A proline in a loop of the target, a HIT domain-containing protein, lay where the first and third helices of a 93-residue minibinder came against it. Around that proline the site offered phenylalanine rings and the polar groups of the loop backbone, with charged side chains elsewhere on the surface. All structures and binding effects described here were computed, and none was measured.

Target sequence: MAESVPKCLFCDIYQNKTEPIFYENEHFYARFDNFPASPGHCEIVSKRHVVSFFELTAEEAPFLLEANKEAKKIIDEKFHPDAYNIGVNDGEAAGRTIHHLHIHLIPRYSGDMENPRGGVRHIIPGKGDYTKQS

Starting binder sequence: MTREELEAQYRALARKLARVPKDATKEELLELLREVERDSDDPRVLAYFWIWLVLNRPDIDDDEEFDRAYRAALKRRYAAAARARRERERRRQ

Predicted starting complex, target first:
């Protein structure tokens, strides 16, 4: 059984083909998020049951980059987004709920929020646009 | 909308999509897109439908007319969300 959960969703998807994946390489696979924030929202998931991004090995690193690039290519072709945010919820305080490494690739579309300046800073309410006076 | 409400909308949409014939025409899927847009104000529900289409009907997803309709629907949803946010801001002042 998985260290943190006997039924790890992400291990199960790869091992038992319980949900579709649209890309894989030696160390990672890509799947669409079940609760997408935007069209094409997907995750790059480690095949090894590892919890933290900071536990990835040097051997795994080039495959992570490759998986993100290939997923982006597929999403570009199918969804034609204008931009992406890329992130990891590394730790409960960052909002992680499934304790198995997954990198979010969130496509963005012009107009999807009123003021996107600041990018990922917006995950802390009120801290997005650093050029705005308080 | 609460997470529970959003999850309920996803499940309702998933049940509806499960009943869509595998040979549904482009016109039938365009009407379904309009129905989804009528049924929910949240653009994330529309994102779910688009992902379903890519997985189940890539032939229709690649159609230029459908793509334009989808993008238009998405833009309408984002514009509506932005207006609602601005109205809430004004009422609080």
């Amino acid at each position: 059984m998985a260290e943190s959960v006997p039924k790890c969703l992400f291990c199960d998807i790869y091992q038992n083909k319980t949900e579709p994946i649209f890309y894989e390489n030696e160390h990672f696979y890509a799947r669409f998020d079940n609760f997408p924030a935007s069209p094409g929202h997907c995750e790059i998931v480690s095949k090894r049951h590892v919890v933290s991004f900071f536990e990835l090995t040097a051997e795994e690193a080039p495959f992570l980059l490759e998986a993100n690039k290939e997923a982006k290519k597929i999403i570009d072709e199918k969804f034609h987004p204008d931009a992406y945010n890329i992130g990891v919820n590394d730790g409960e305080a960052a909002g992680r709920t499934i304790h198995h490494l997954h990198i979010h690739l969130i496509p963005r579309y012009s107009g999807d929020m009123e003021n996107p300046r600041g990018g990922v800073r917006h995950i802390i309410p009120g801290k997005g646009d650093y050029t705005k006076q308080s | 909308m609460t997470r529970e409400e959003l999850e309920a909308q996803y499940r309702a949409l998933a049940r509806k999509l499960a009943r869509v014939p595998k040979d549904a025409t482009k016109e039938e899927l365009l009407e379904l897109l309009r129905e989804v847009e009528r049924d929910s104000d949240d653009p994330r529900v529309l994102a779910y439908f688009w992902i379903w289409l890519v997985l189940n009907r890539p032939d229709i997803d690649d159609d230029e007319e459908f793509d334009r309709a989808y993008r238009a629907a998405l833009k309408r949803r984002y514009a509506a969300a932005a207006r609602a946010r601005r109205e809430r801001e004004r009422r609080r002042q």

Each variant was compared with the reference, meaning the best design up to that point. The starting binder served as the first reference.

The first variant had isoleucine in place of Tyr10, a residue of binder helix 1 that rested on the target's Phe35 and hydrogen-bonded to the backbone of that loop proline, Pro36. The predicted effect was strongly negative. No reliable binding pose emerged, so new contacts could not be read. Isoleucine has neither a ring nor a hydroxyl, and the starting interface may have depended on one or both.

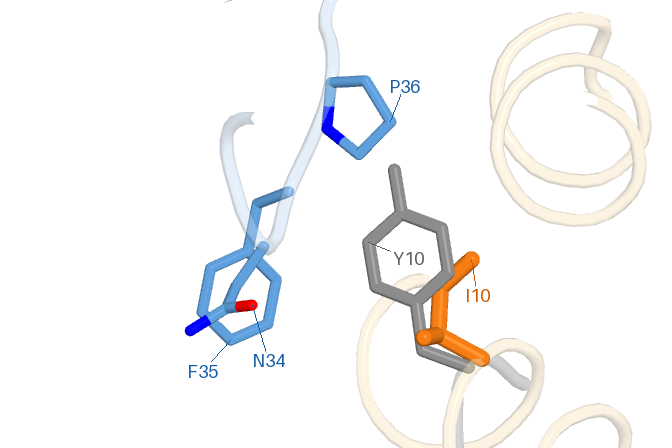
Isoleucine (orange) in place of Tyr10 (gray), overlaid on the reference pose, with target Asn34, Phe35 and Pro36 in blue. Only one of the repeated predictions is pictured each time, with dashes for its possible hydrogen bonds; some don't hold up in repeat predictions, and the text doesn't count them.

In binder helix 3, serine went in place of Leu55, which lay against the target's Phe32. By the model, this variant was far less likely to bind, and its position on the target was uncertain. A small polar side chain was probably a poor cover for an aromatic ring.

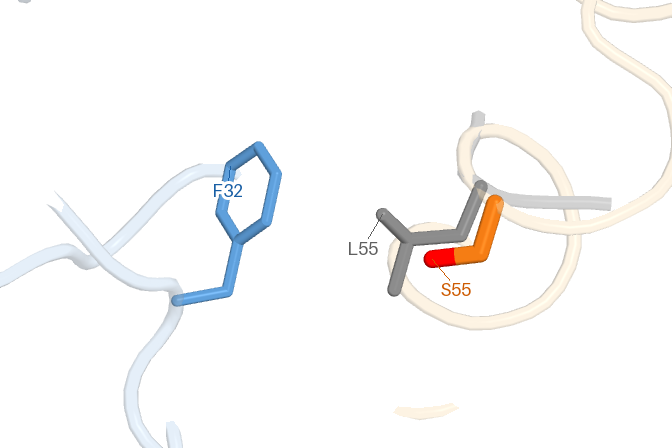
Serine in place of Leu55, overlaid on the reference pose beside target Phe32.

One turn earlier came asparagine in place of Ile51, which had been nestled among the target's Phe32, Pro36, Gly40 and Phe79. The predicted effect was large and positive, and this variant became the reference. Asn51 stayed against Phe32 and formed a hydrogen bond to the backbone of Gly40. Elsewhere, binder Tyr10, Tyr48 and Arg85 gained packing against target Pro36, Asn34 and Glu114, respectively. A pocket that looks hydrophobic can still contain polar backbone, and the amide plausibly supplied a partner that isoleucine could not.

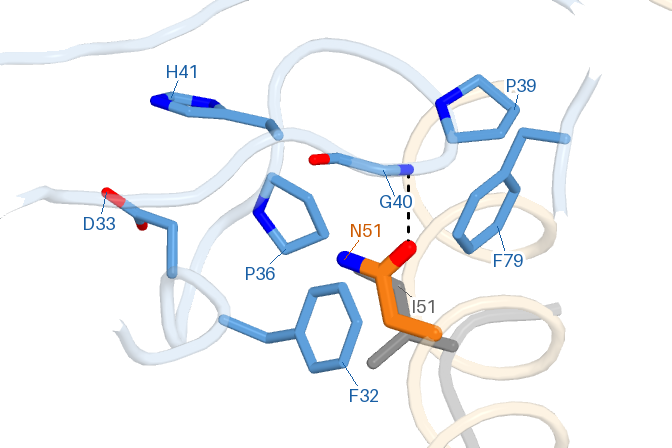
Asparagine in place of Ile51, among target Phe32, Pro36, Gly40 and Phe79.

Isoleucine in place of Tyr78 changed a residue of binder helix 5 that lay along the target's Gly111 and Asp112. The model judged this variant less likely to bind. Ile78 touched the same residues, so the contacts did not explain the decline, although a flat ring may fit a loop better than a branched chain does.

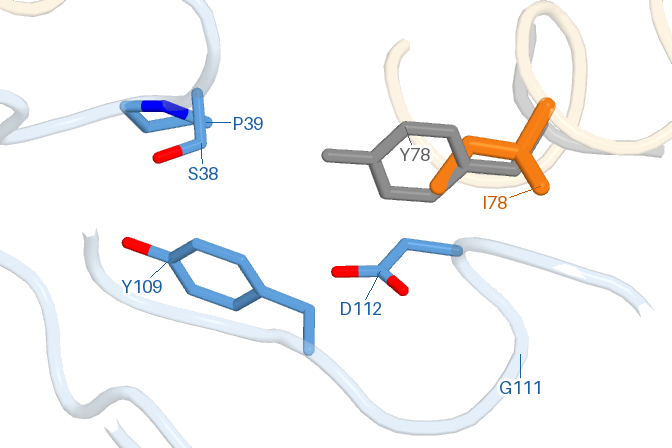
Isoleucine in place of Tyr78, near target Tyr109, Gly111 and Asp112.

In binder helix 4, leucine was put in place of Asp61, which only grazed the target's Lys78. The predicted effect was negative. Leu61 settled against that lysine, and binder Arg86 gained a salt bridge to target Glu114. However, binder Asp62 lost its salt bridge to Lys78, and binder Leu74 parted from target Tyr109. The new packing apparently did not repay these losses.

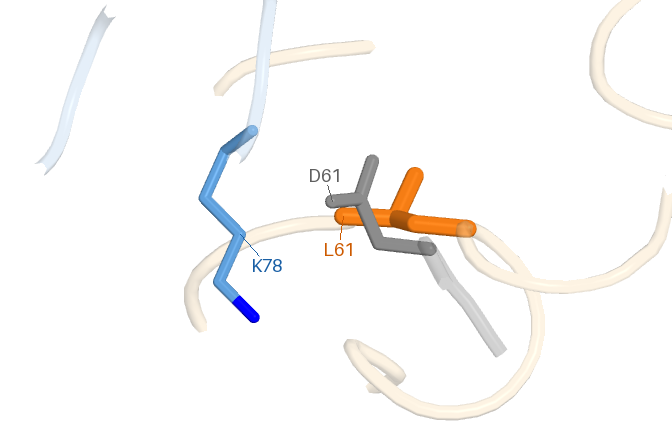
Leucine in place of Asp61, beside target Lys78.

A double variant combined valine in place of Leu55 with phenylalanine in place of Tyr78. In the reference, the leucine touched target Pro20 and Phe32, and the tyrosine touched target Gly111 and Asp112. Binding became less likely, by the model. Both new residues kept those partners, and Phe78 also reached target Tyr109. The shorter chain at 55 or the missing hydroxyl at 78 could have been responsible, but neither substitution was tested alone.

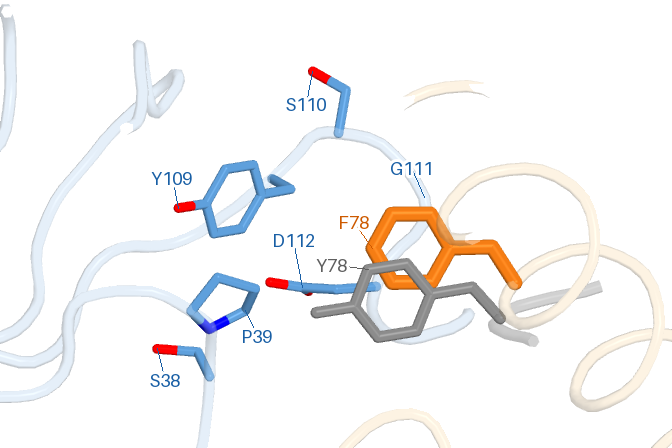
Phenylalanine in place of Tyr78, near target Tyr109, Gly111 and Asp112.

Serine in place of Leu74 altered a helix 5 side chain that spanned the target's Pro39 and Tyr109. Here the predicted effect was sharply negative, and the model could not settle on a bound arrangement. Leucine probably provided a nonpolar bridge between two target loops, a job for which serine is too short and too polar.

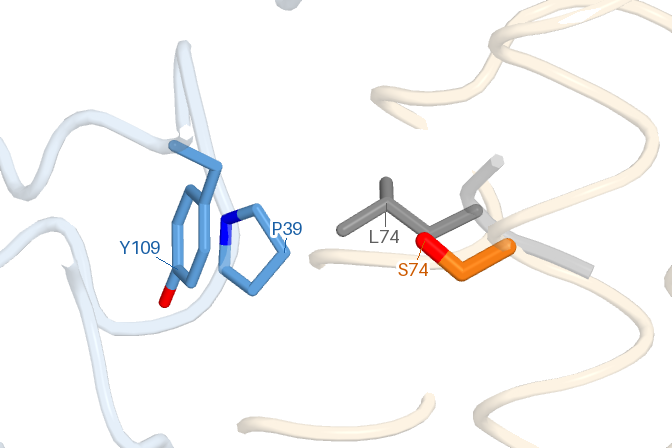
Serine in place of Leu74, with target Pro39 and Tyr109.

Isoleucine in place of Tyr10 was then tested with Asn51 present. The tyrosine here lay against target Phe35 and Pro36 and still bonded to the Pro36 backbone. This variant was more likely to bind, by the model, and Ile10 was carried forward. It touched only Phe35, so the contacts alone did not account for the gain. Perhaps the hydrogen bond from Asn51 to the same loop had made the tyrosine's bond dispensable. The same substitution had thus given opposite results in two backgrounds.

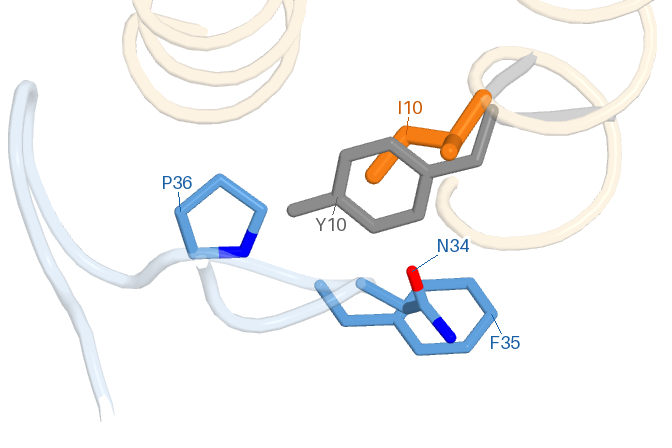
Isoleucine in place of Tyr10, with target Asn34, Phe35 and Pro36.

On this reference, leucine again went in place of Asp61, still at the fringe of the target's Lys78. The predicted effect was negative. Leu61 leaned on the lysine and binder Ala82 and Arg86 picked up target Glu114, but the salt bridge from binder Asp62 to Lys78 disappeared again. Its repeated loss made that ion pair a likely part of the cost.

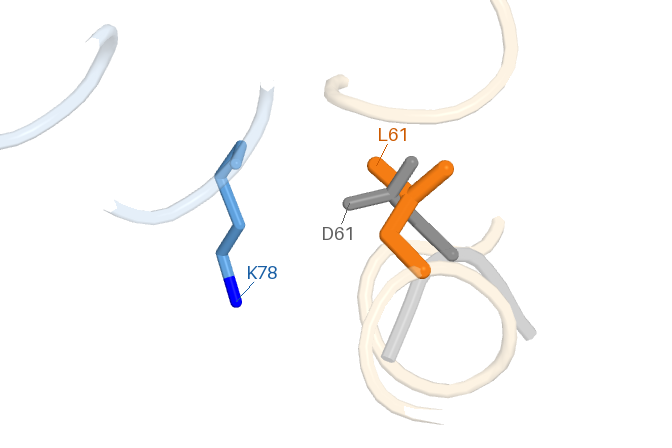
Leucine in place of Asp61, next to target Lys78.

Another variant paired glutamate in place of Asp62 with proline in place of Arg71. The aspartate had formed the salt bridge to target Lys78, while the arginine had hydrogen-bonded to target His80 and the Phe79 backbone. The model rated the pair less likely to bind. Glu62 kept the bridge but came near the target's Glu77, another negative charge, and Pro71 made no lasting contact. Repulsion, lost hydrogen bonds and proline's tendency to disrupt a helix were all plausible causes that could not be separated.

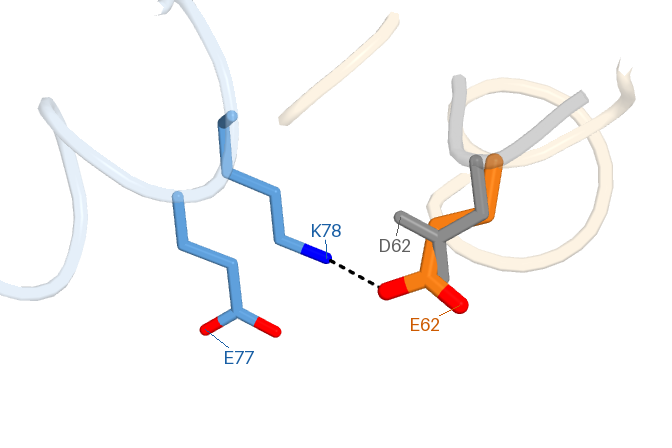
Glutamate in place of Asp62, with target Glu77 and Lys78.

Proline in place of Glu64 changed a binder residue with no persistent partner on the target. The predicted effect was roughly neutral, and the reference stood. Pro64 likewise stayed out of the interface. It sat near the beginning of helix 5, where proline's lack of a backbone NH usually costs little.

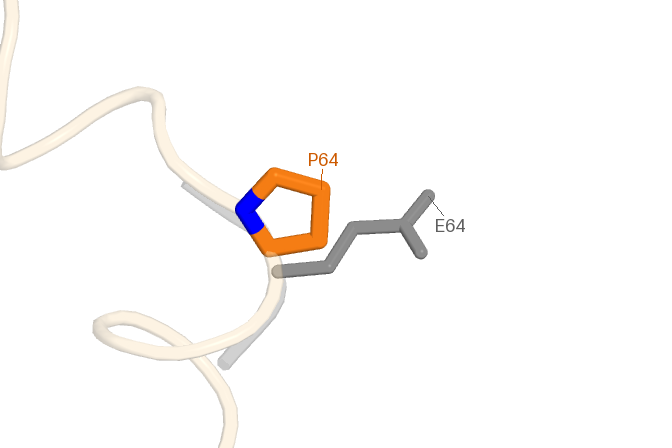
Proline in place of Glu64, with no target residue near enough to show.

Further along that helix, glutamate went in place of Asp67, which just brushed the target's His80. By the model, binding was about as likely as before, and the substitution was not kept. Glu67 hydrogen-bonded to His80, and binder Arg71 gained a bond to the same residue's backbone. Such bonds may have done little more than replace bonds to water.

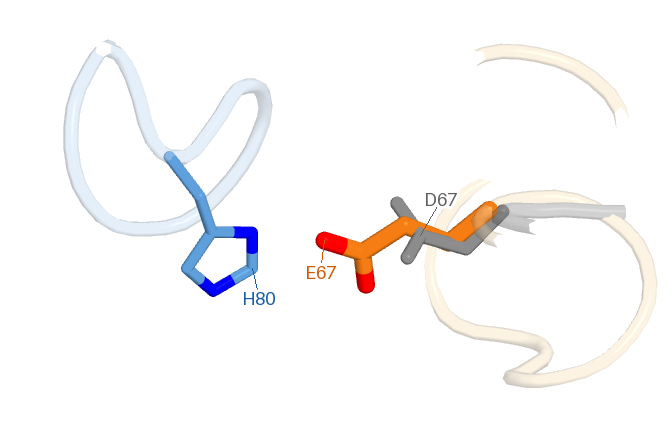
Glutamate in place of Asp67, beside target His80.

Valine in place of Ala47 enlarged a helix 3 residue whose methyl group sat against the target's Pro36, Ser38 and Pro39. The variant was much less likely to bind, by the model, and yielded no trustworthy pose. Valine branches right next to the backbone, and the loop probably left no room for bulk there.

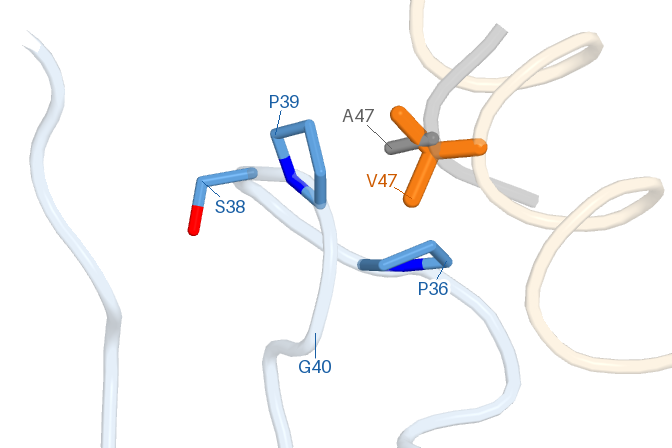
Valine in place of Ala47, with target Pro36, Ser38, Pro39 and Gly40.

Glycine in place of Trp50 was combined with leucine in place of Asp61. The tryptophan had covered target Pro39 and Phe79, whereas the aspartate scarcely reached target Lys78. The predicted effect was strongly positive, and both substitutions entered the reference. Gly50 hardly met Phe79, but binder Tyr70 now lay against Pro39 and Phe79, and Leu61 reached Phe79 as well as Lys78. Removing the bulky indole may have let these neighbours close onto the hydrophobic patch. Leu61 alone had been unfavorable and Gly50 was never tested alone, so the credit belonged to the pair.

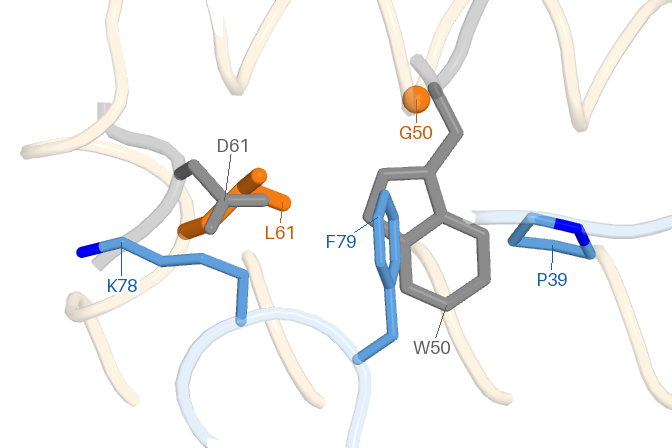
Glycine in place of Trp50 and leucine in place of Asp61, with target Pro39, Lys78 and Phe79.

Phenylalanine in place of Tyr48 removed the hydroxyl from a ring that rested on the target's Pro36. The predicted effect was negligible, leaving the reference unchanged. Phe48 kept the proline contact, which suggested that the ring was sufficient.

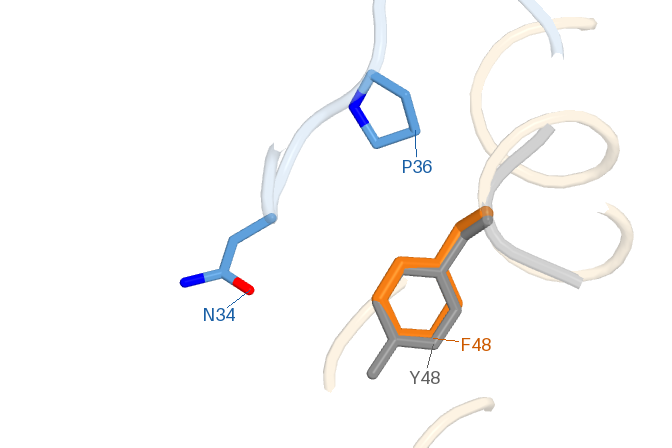
Phenylalanine in place of Tyr48, near target Asn34 and Pro36.

Back in helix 1, isoleucine went in place of Glu7, which touched the target's Phe35. The model found this variant about equally likely to bind, and it was not adopted. Ile7 met the same ring, so the methylene groups of glutamate may already have provided enough packing.

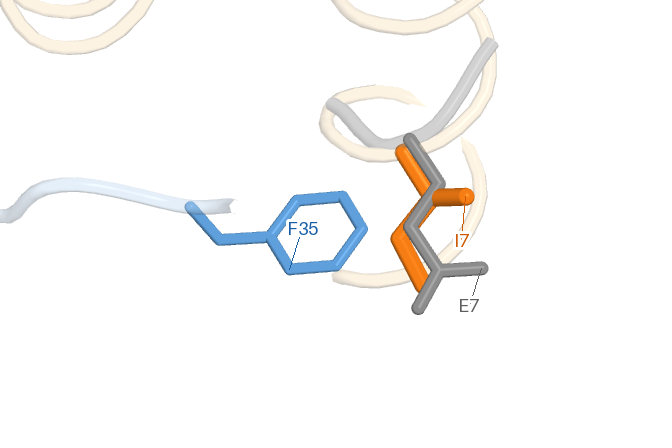
Isoleucine in place of Glu7, beside target Phe35.

Phenylalanine in place of Ala47 put a ring where the methyl group met target Pro36, Ser38 and Pro39. The predicted effect was negative. Phe47 kept those partners and added Ala37, and binder Leu6 reached target Phe35. Yet binder Arg44, Leu61 and Tyr70 lost their packing on target Ala37, Phe79 and Pro39, respectively. The ring seemed to gain its contacts at the expense of others.

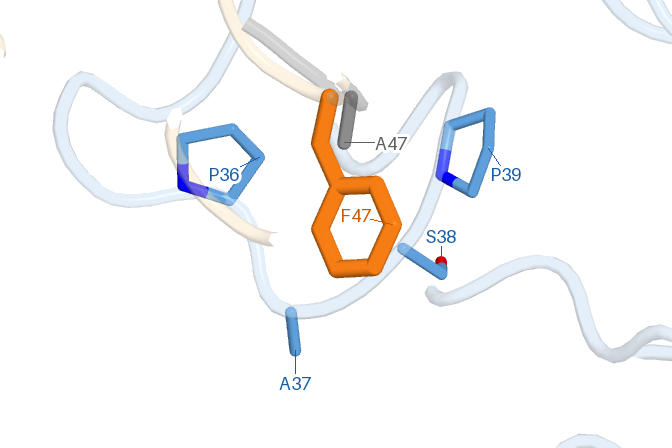
Phenylalanine in place of Ala47, with target Pro36, Ala37, Ser38 and Pro39.

Valine in place of Ala47 was also tested with Gly50 and Leu61 present, the alanine still facing target Pro36, Ser38 and Pro39. Binding was far less likely, by the model. Val47 retained these contacts, but binder Tyr70 left target Pro39, and binder Leu74 and Tyr78 both left target Tyr109. Because the larger phenylalanine had done less harm, size alone was not the explanation. A ring can swing aside on its methylene link, whereas valine's branch may have wedged the surfaces apart.

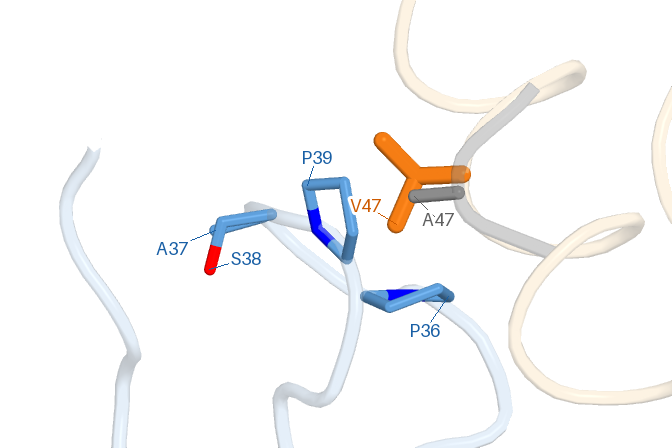
Valine in place of Ala47, with target Pro36, Ala37, Ser38 and Pro39.

Tryptophan in place of Tyr78 broadened a ring that by now touched target Tyr109, Gly111 and Asp112. The predicted effect was close to neutral, and tyrosine was retained. Trp78 had the same partners, while binder Arg86 gained a salt bridge to target Glu114 and binder Glu89 no longer lay near that like charge. Binder Leu74, however, lost contact with Tyr109, and these changes may have cancelled.

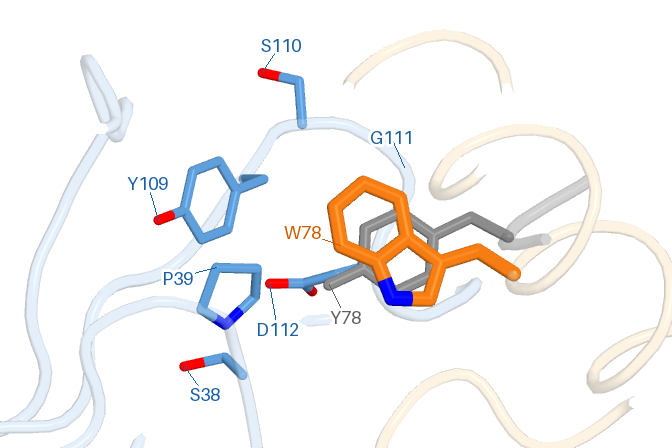
Tryptophan in place of Tyr78, near target Tyr109, Gly111 and Asp112.

The best design overall carried Ile10, Gly50, Asn51 and Leu61. By the model, it was far more likely to bind than the starting binder, and its interface was predicted with confidence.

Final binder sequence: MTREELEAQIRALARKLARVPKDATKEELLELLREVERDSDDPRVLAYFGNWLVLNRPDILDDEEFDRAYRAALKRRYAAAARARRERERRRQ

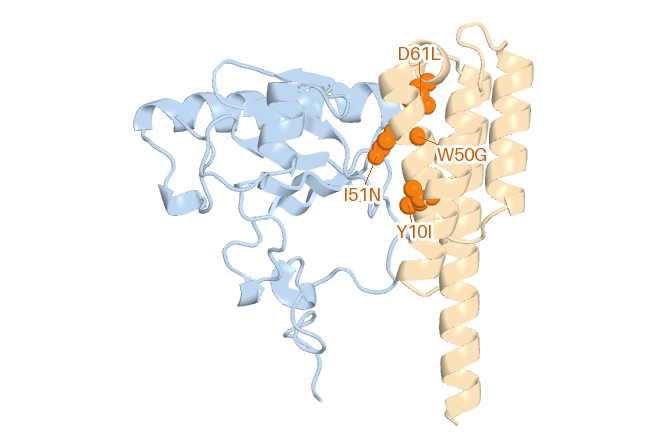
The whole final complex, with the target in pale blue, the binder in pale orange and the side chains that differ from the start as orange spheres.

Taken together, the predictions favored a binder fitted closely to the target's stretch from Phe32 to Gly40. That meant alanine at binder position 47, asparagine at 51 to bond with the Gly40 backbone, and leucines at 55 and 74 to cover Phe32 and to span Pro39 and Tyr109. Either tyrosine or phenylalanine served at 48, and either tyrosine or tryptophan at 78. Other preferences were conditional: isoleucine at 10 was favored only once Asn51 was present, and leucine at 61 only alongside Gly50, in a design where binder Tyr70 covered target Pro39 and Phe79 and binder Asp62 kept its salt bridge to Lys78. The predictions argued against serine at 55 or 74, isoleucine at 78, the combination of Glu62 and Pro71, and larger residues at 47, especially valine.